# Editing a nanobody against a PARP-type domain

The target is a PARP-type domain-containing protein from Bacteria candidate phyla.

Target sequence: MDEHTLREKARSVLHNGKLPNRRPDRTWGGPGVGAACAICDLPVARDQMEFEIQFVRDGDSPGLDKYHVHIRCFAAWELERKRDEH

Starting nanobody, numbered sequentially along the chain: ELQLVESGGGLVQAGGSLTVSCAASGFTISDVITGWSRQAPGKERELVAMISPDGSTAYADTVEGRFTISRDNAKNTLYLQMNSLKPEDTAMYYCVAFPDNDDDDYIDDYQYWGQGTQVTVSG

Co-folded model of the target and the binder:
Amino acid sequence: MDEHTLREKARSVLHNGKLPNRRPDRTWGGPGVGAACAICDLPVARDQMEFEIQFVRDGDSPGLDKYHVHIRCFAAWELERKRDEH
Amino acid sequence: ELQLVESGGGLVQAGGSLTVSCAASGFTISDVITGWSRQAPGKERELVAMISPDGSTAYADTVEGRFTISRDNAKNTLYLQMNSLKPEDTAMYYCVAFPDNDDDDYIDDYQYWGQGTQVTVSG
Repeated sequence: MDEHTLREKARSVLHNGKLPNRRPDRTWGGPGVGAACAICDLPVARDQMEFEIQFVRDGDSPGLDKYHVHIRCFAAWELERKRDEH
Repeated sequence: ELQLVESGGGLVQAGGSLTVSCAASGFTISDVITGWSRQAPGKERELVAMISPDGSTAYADTVEGRFTISRDNAKNTLYLQMNSLKPEDTAMYYCVAFPDNDDDDYIDDYQYWGQGTQVTVSG
């Protein structure tokens, strides 16, 4: 997947509410487990590295939301998120 | 073949400065997203700095204003300048690169982790 296409997917996820529009509260790196990437929807294969990103919910339904992402997809999402803040 | 080699780590006093470097071969660093991650003992990996092909940068809140990512395209080398170092910055620092591919149905996400370079901040 080229950089332009990936940055477009990251922008879409940032604005459609699939992920919180803020920094994850926790990020854990490890081998992929075959879960769909929250950004590109393609699986993070077991021979790839992933980030598991975690968001703490407070308010009416407290909890911990966990998402799996490719390292490259996460980097693109972070760059788009930081760009939108400015 | 693709390689990333980190260097420049060491022992530094709190409040001090240090630059770590990453020499890349087998790909052009300015064509892809590159960055630095770190891992302290018993802690999670944290992506601390990123630079895109267009030169846009992003930083973790824990390092923003103190760390600067840069690159020298002629040397195909990525840098992290670390200022105002704190004991909590003690970690193994890893250079990362995210080469893209032409298959839109597949993320061939080769993460080119080198061996890392240790930064130890005493204070």

All structures and binding effects here are computed predictions, not experimental measurements.

## The three CDR loops

Problem: The starting nanobody, our first parent sequence, has no reliable pose from which to read contacts. What happens with N101K and Q111W in CDR3?

Solution: The calculation disfavors the pair. With an added positive charge and a large ring, the nanobody's placement remains uncertain.

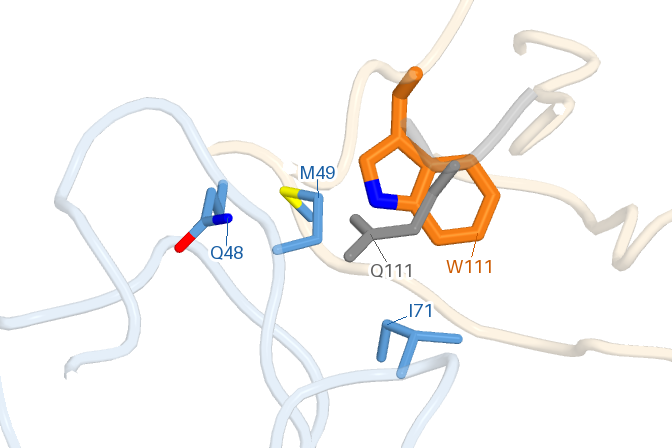
Q111W near target Q48, M49 and I71, with the old side chain gray, the new one orange and target residues blue. Throughout, dashed lines are the polar contacts of just the one model drawn; the text goes by what most predictions agree on, which may be fewer bonds.

Problem: Does trading polar side chains for hydrophobic ones help, with S52V in CDR2 and Q111L in CDR3?

Solution: This variant is computed to be unfavorable. No dependable pose emerges to explain why.

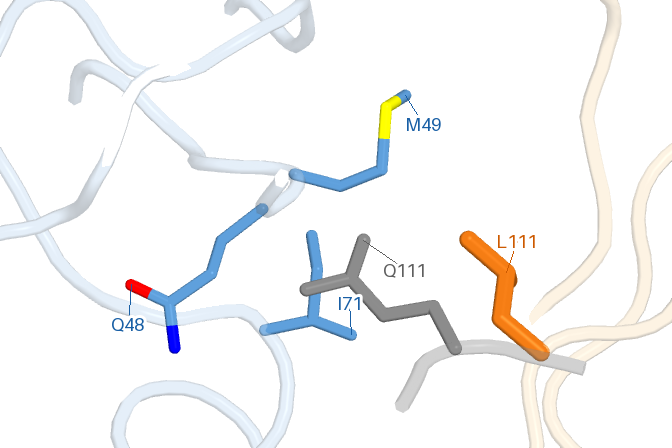
Q111L beside target Q48, M49 and I71.

Problem: A58D adds a negative charge to CDR2, while D100Y removes one from CDR3. How does the exchange fare?

Solution: It is predicted to destabilize the complex, whose geometry stays unresolved.

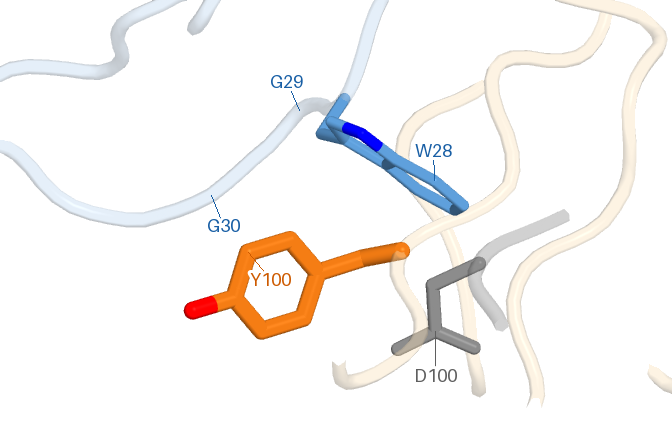
D100Y near target W28, G29 and G30, with the parent overlaid on the variant's pose.

Problem: What if CDR3 loses a ring through F98N and gains a backbone constraint through D109P?

Solution: The edits are disfavored by the calculation, again without trustworthy contacts.

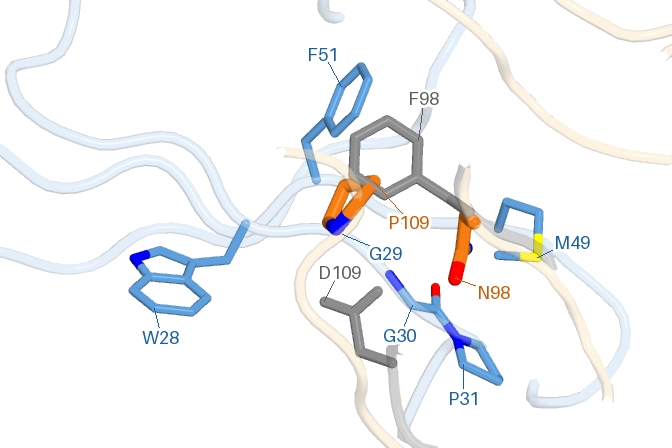
D109P and F98N near target W28, M49 and F51, with the parent overlaid on the variant's pose.

Problem: Would CDR3 do better with rings replacing two acids, through D100Y and D109H?

Solution: The computed effect is unfavorable, and the binding mode is still unclear.

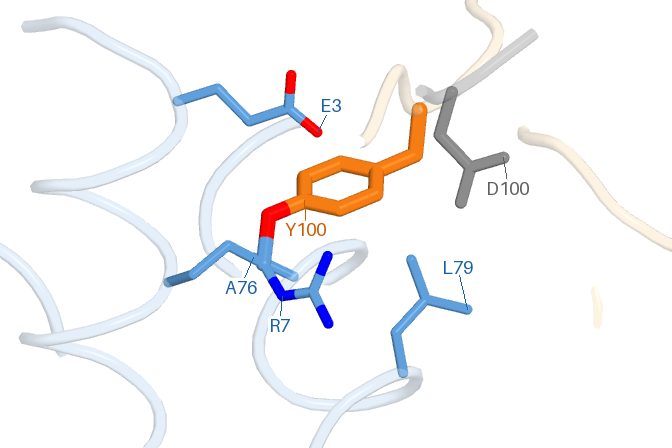
D100Y near target E3, R7, A76 and L79, with the parent overlaid on the variant's pose.

Problem: How about two phenylalanines, I33F in CDR1 and Q111F in CDR3?

Solution: The calculation disfavors them. The extra aromatic surface brings no well-defined pose, and the parent sequence stands.

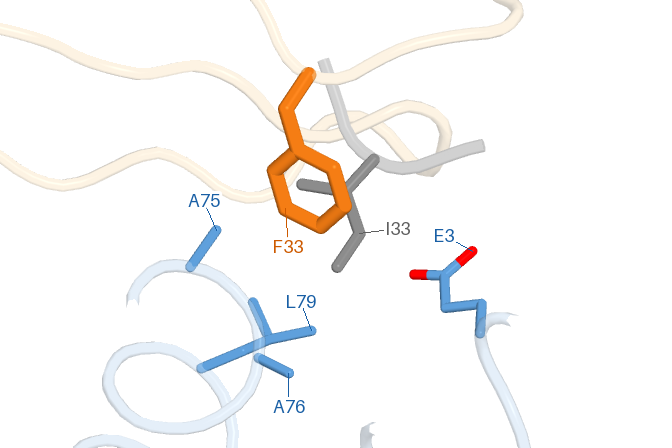
I33F near target E3, A75, A76 and L79.

Problem: T57A trims a CDR2 side chain, and D109E lengthens a CDR3 acid. What follows?

Solution: The pair is strongly favored by the calculation and becomes the parent sequence. A credible pose appears, yet neither A57 nor E109 consistently touches the target. Their contacts do not explain the gain, and neither edit can be credited alone.

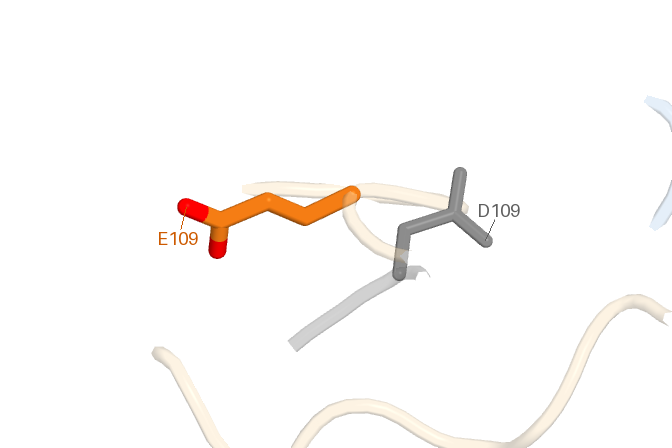
D109E, with the parent overlaid on the variant's pose and no target residue close enough to draw.

## Around the target's R72, A75 and N-terminus

Problem: Binder I33 rests against target R72 and A75, while I107 in CDR3 nestles among target M1, C40, H70 and C73. What do I33Y and I107V do?

Solution: They are predicted to destabilize the complex greatly, and the pose becomes unreliable. Tyrosine may crowd the target helix, or the shorter valine may underfill its niche.

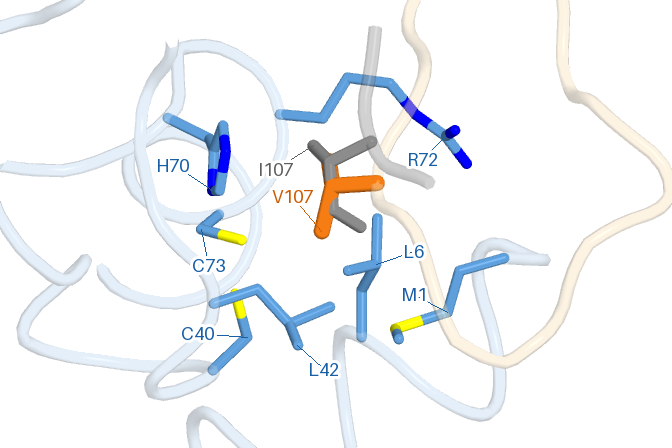
I107V among target M1, L6, C40, L42, H70 and C73.

Problem: Binder S52 only grazes target A75, and binder E109 has no lasting partner. How do S52I and the reversion E109D fare?

Solution: The variant is computed to be favorable, and both edits carry forward. I52 lies against target A75 and L79, while D109 meets target Q48. Elsewhere, binder M50 reaches target F74 and binder D54 forms a salt bridge with target K82, though the bridge from binder D61 to target R26 is lost. Isoleucine plausibly suits this nonpolar helix face better than serine, but either edit could contribute.

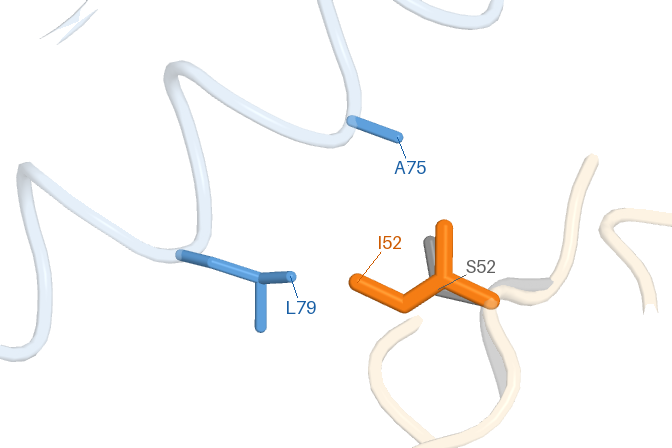
S52I beside target A75 and L79.

Problem: Binder I33 contacts target R72 and A75. Binder Q111 touches target M49 and hydrogen-bonds to the backbone of target D47. What comes of I33W with Q111V?

Solution: The calculation strongly disfavors this variant and no longer places it reliably. Tryptophan may be too bulky, and valine's side chain cannot supply glutamine's hydrogen bond.

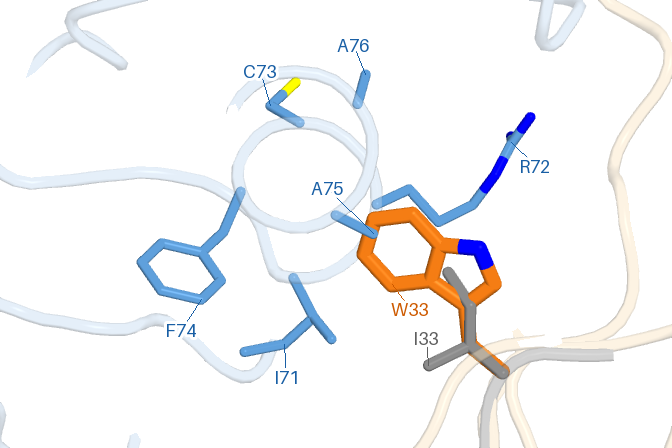
I33W near target I71 through A76, with the variant overlaid on the parent's pose.

Problem: In CDR3, D108 leans on target R72 and D109 on target Q48. What is the effect of D108S and D109F?

Solution: A large destabilization is predicted. F109 contacts target H70 and R72, while S108 only brushes that arginine. Binder D61 regains its salt bridge to target R26 but loses a hydrogen bond to the target T27 backbone. Binder D54 and A58 lose their links to target K82 and F74, respectively. Fitting the ring may shift the whole interface, and removing two acids near an arginine may also cost attraction.

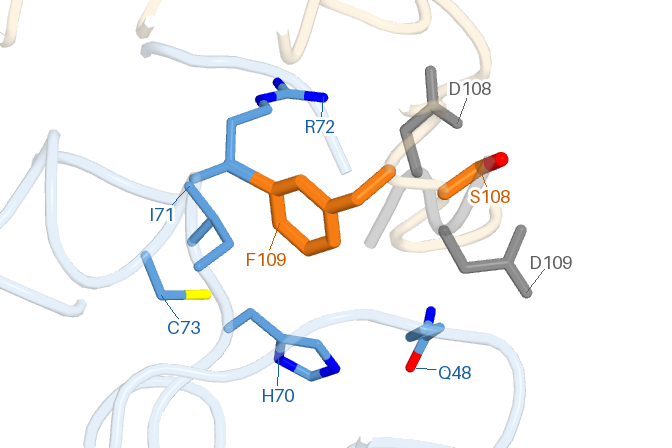
D109F and D108S near target Q48, H70 and R72.

Problem: CDR3's D104 lightly touches target M1, and binder Y106 makes a backbone-to-backbone hydrogen bond with it. How do D104L and Y106S perform?

Solution: They are computed to be highly unfavorable, leaving no clear pose to interpret. Losing an acid near the target's amino terminus might matter, as might a change in loop shape.

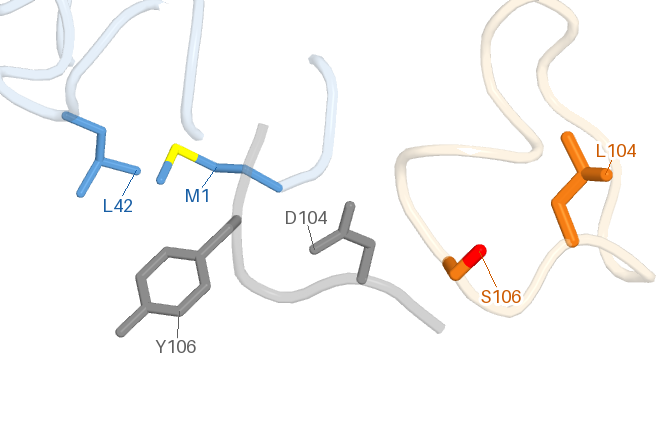
Y106S and D104L near target M1 and L42, with the variant overlaid on the parent's pose.

## Around the target's F51, I71 and F74

Problem: CDR2's A58 touches target F74, while binder Y106 holds the target M1 backbone. What happens with A58I and Y106D?

Solution: These edits are predicted to stabilize the complex and join the parent sequence. I58 spans target F51, F74 and E78, and D106 keeps the backbone bond, which needs no tyrosine ring. Binder I52 also reaches target E78, although binder M50 leaves target F74 and binder I107 leaves target C40. Fuller coverage of the aromatic patch is a likely benefit, but A58I is not tested alone.

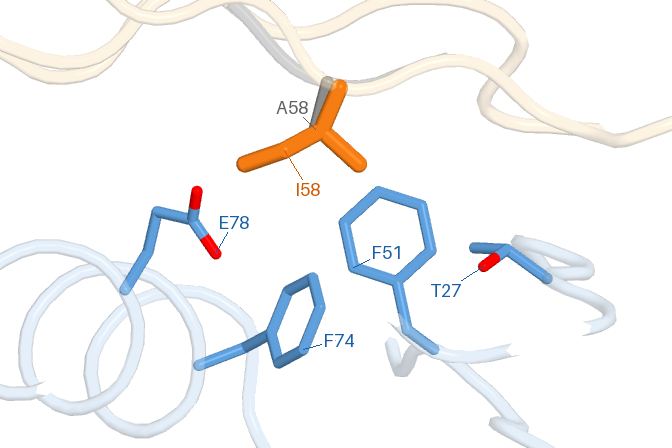
A58I among target T27, F51, F74 and E78.

Problem: Binder I33 sits on target R72 and A75, and CDR2's D54 on target L79. Do the conservative edits I33L and D54E make a difference?

Solution: The calculation disfavors them. Both positions keep their partners, L33 adds target I71, and binder N101 gains a backbone hydrogen bond with target D2. However, binder E46 parts from target W28 and binder I52 from target E78. Small shape changes may trade established packing for less useful contacts.

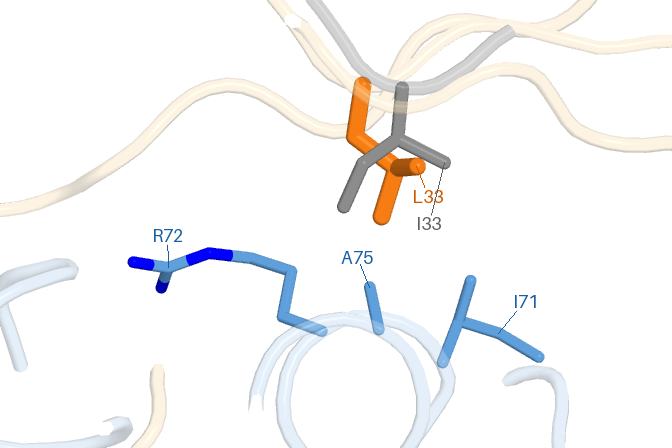
I33L beside target I71, R72 and A75.

Problem: Binder I58 covers target F51, F74 and E78, and binder D106 bonds to the target M1 backbone. What about I58E with D106T?

Solution: The computed result is very unfavorable. T106 preserves the backbone bond. E58 keeps target F74 and gains a salt bridge to target R23, but leaves target F51 and sits near the negative target E78. Binder M50 shifts from target I71 to F74, and binder E46 and I52 lose target W28 and E78, respectively. Repulsion and poorer hydrophobic packing probably outweigh the new bridge.

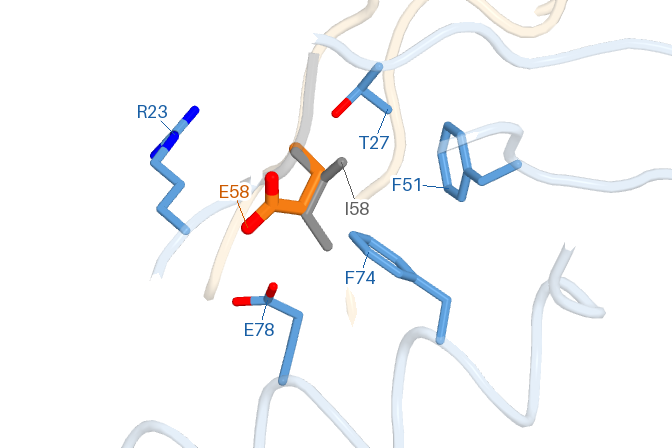
I58E among target R23, F51, F74 and E78.

Problem: CDR3's F98 lies against target M49 and I71, while binder D108 now just skims target Q48 and R72. What do the smaller side chains of F98S and D108A bring?

Solution: The complex is predicted to be much less stable. S98 makes no persistent contact, while A108 still skims the same partners. Binder D100 loses its packing against target R72, and binder Q111 its hydrogen bond to target D47. A gap left by the ring is a likely cause, though the missing acid may contribute.

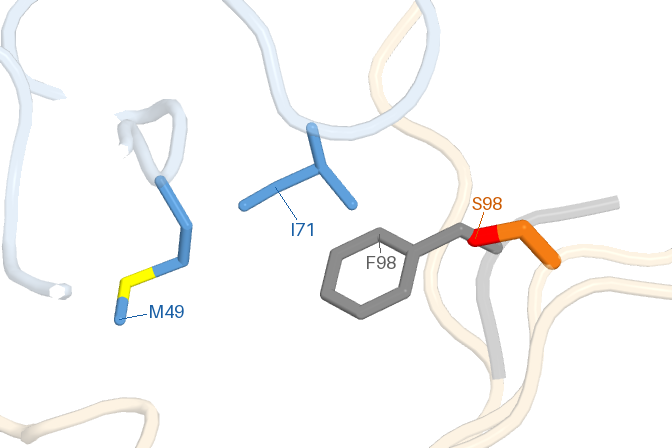
F98S beside target M49 and I71.

## The whole interface

The best design carries S52I, T57A, A58I and Y106D, with position 109 back at aspartate. The calculation strongly favors it over the start and models its interface with confidence.

Final sequence: ELQLVESGGGLVQAGGSLTVSCAASGFTISDVITGWSRQAPGKERELVAMIIPDGSAIYADTVEGRFTISRDNAKNTLYLQMNSLKPEDTAMYYCVAFPDNDDDDDIDDYQYWGQGTQVTVSG

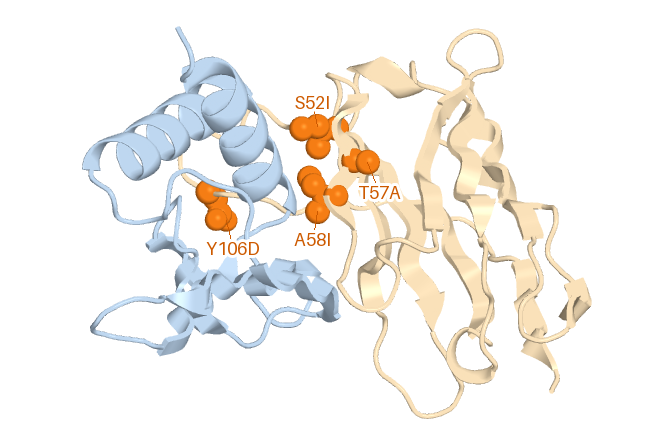
The final complex, with the target pale blue, the binder pale orange and side chains that differ from the start as orange spheres.

The predictions favor a binder that covers this target's nonpolar surface with well-fitted hydrophobic side chains. That means isoleucine at 33 against target R72 and A75, at 52 against target A75 and L79, and at 58 against target F51 and F74, plus phenylalanine at 98 over target M49 and I71. Binder L47, M50 and W113, never edited here, extend that packing.

Polar contacts complete the modelled interface. Binder Q111 hydrogen-bonds to the target D47 backbone, and binder acids E64 and D100 pair with target R23 and R72. Backbone bonds join binder L47 and D61 to target G29 and T27, and binder D103 and D106 to target M1. The bond at 106 survives with tyrosine, aspartate or threonine.

Because edits come in pairs, the warnings are inferences. The predictions argue against large aromatics at binder position 33, an acid at 58, removing the ring at 98, hydrophobic replacements for Q111, and stripping acids from CDR3. They favor snug nonpolar packing over an extra contact gained at its expense.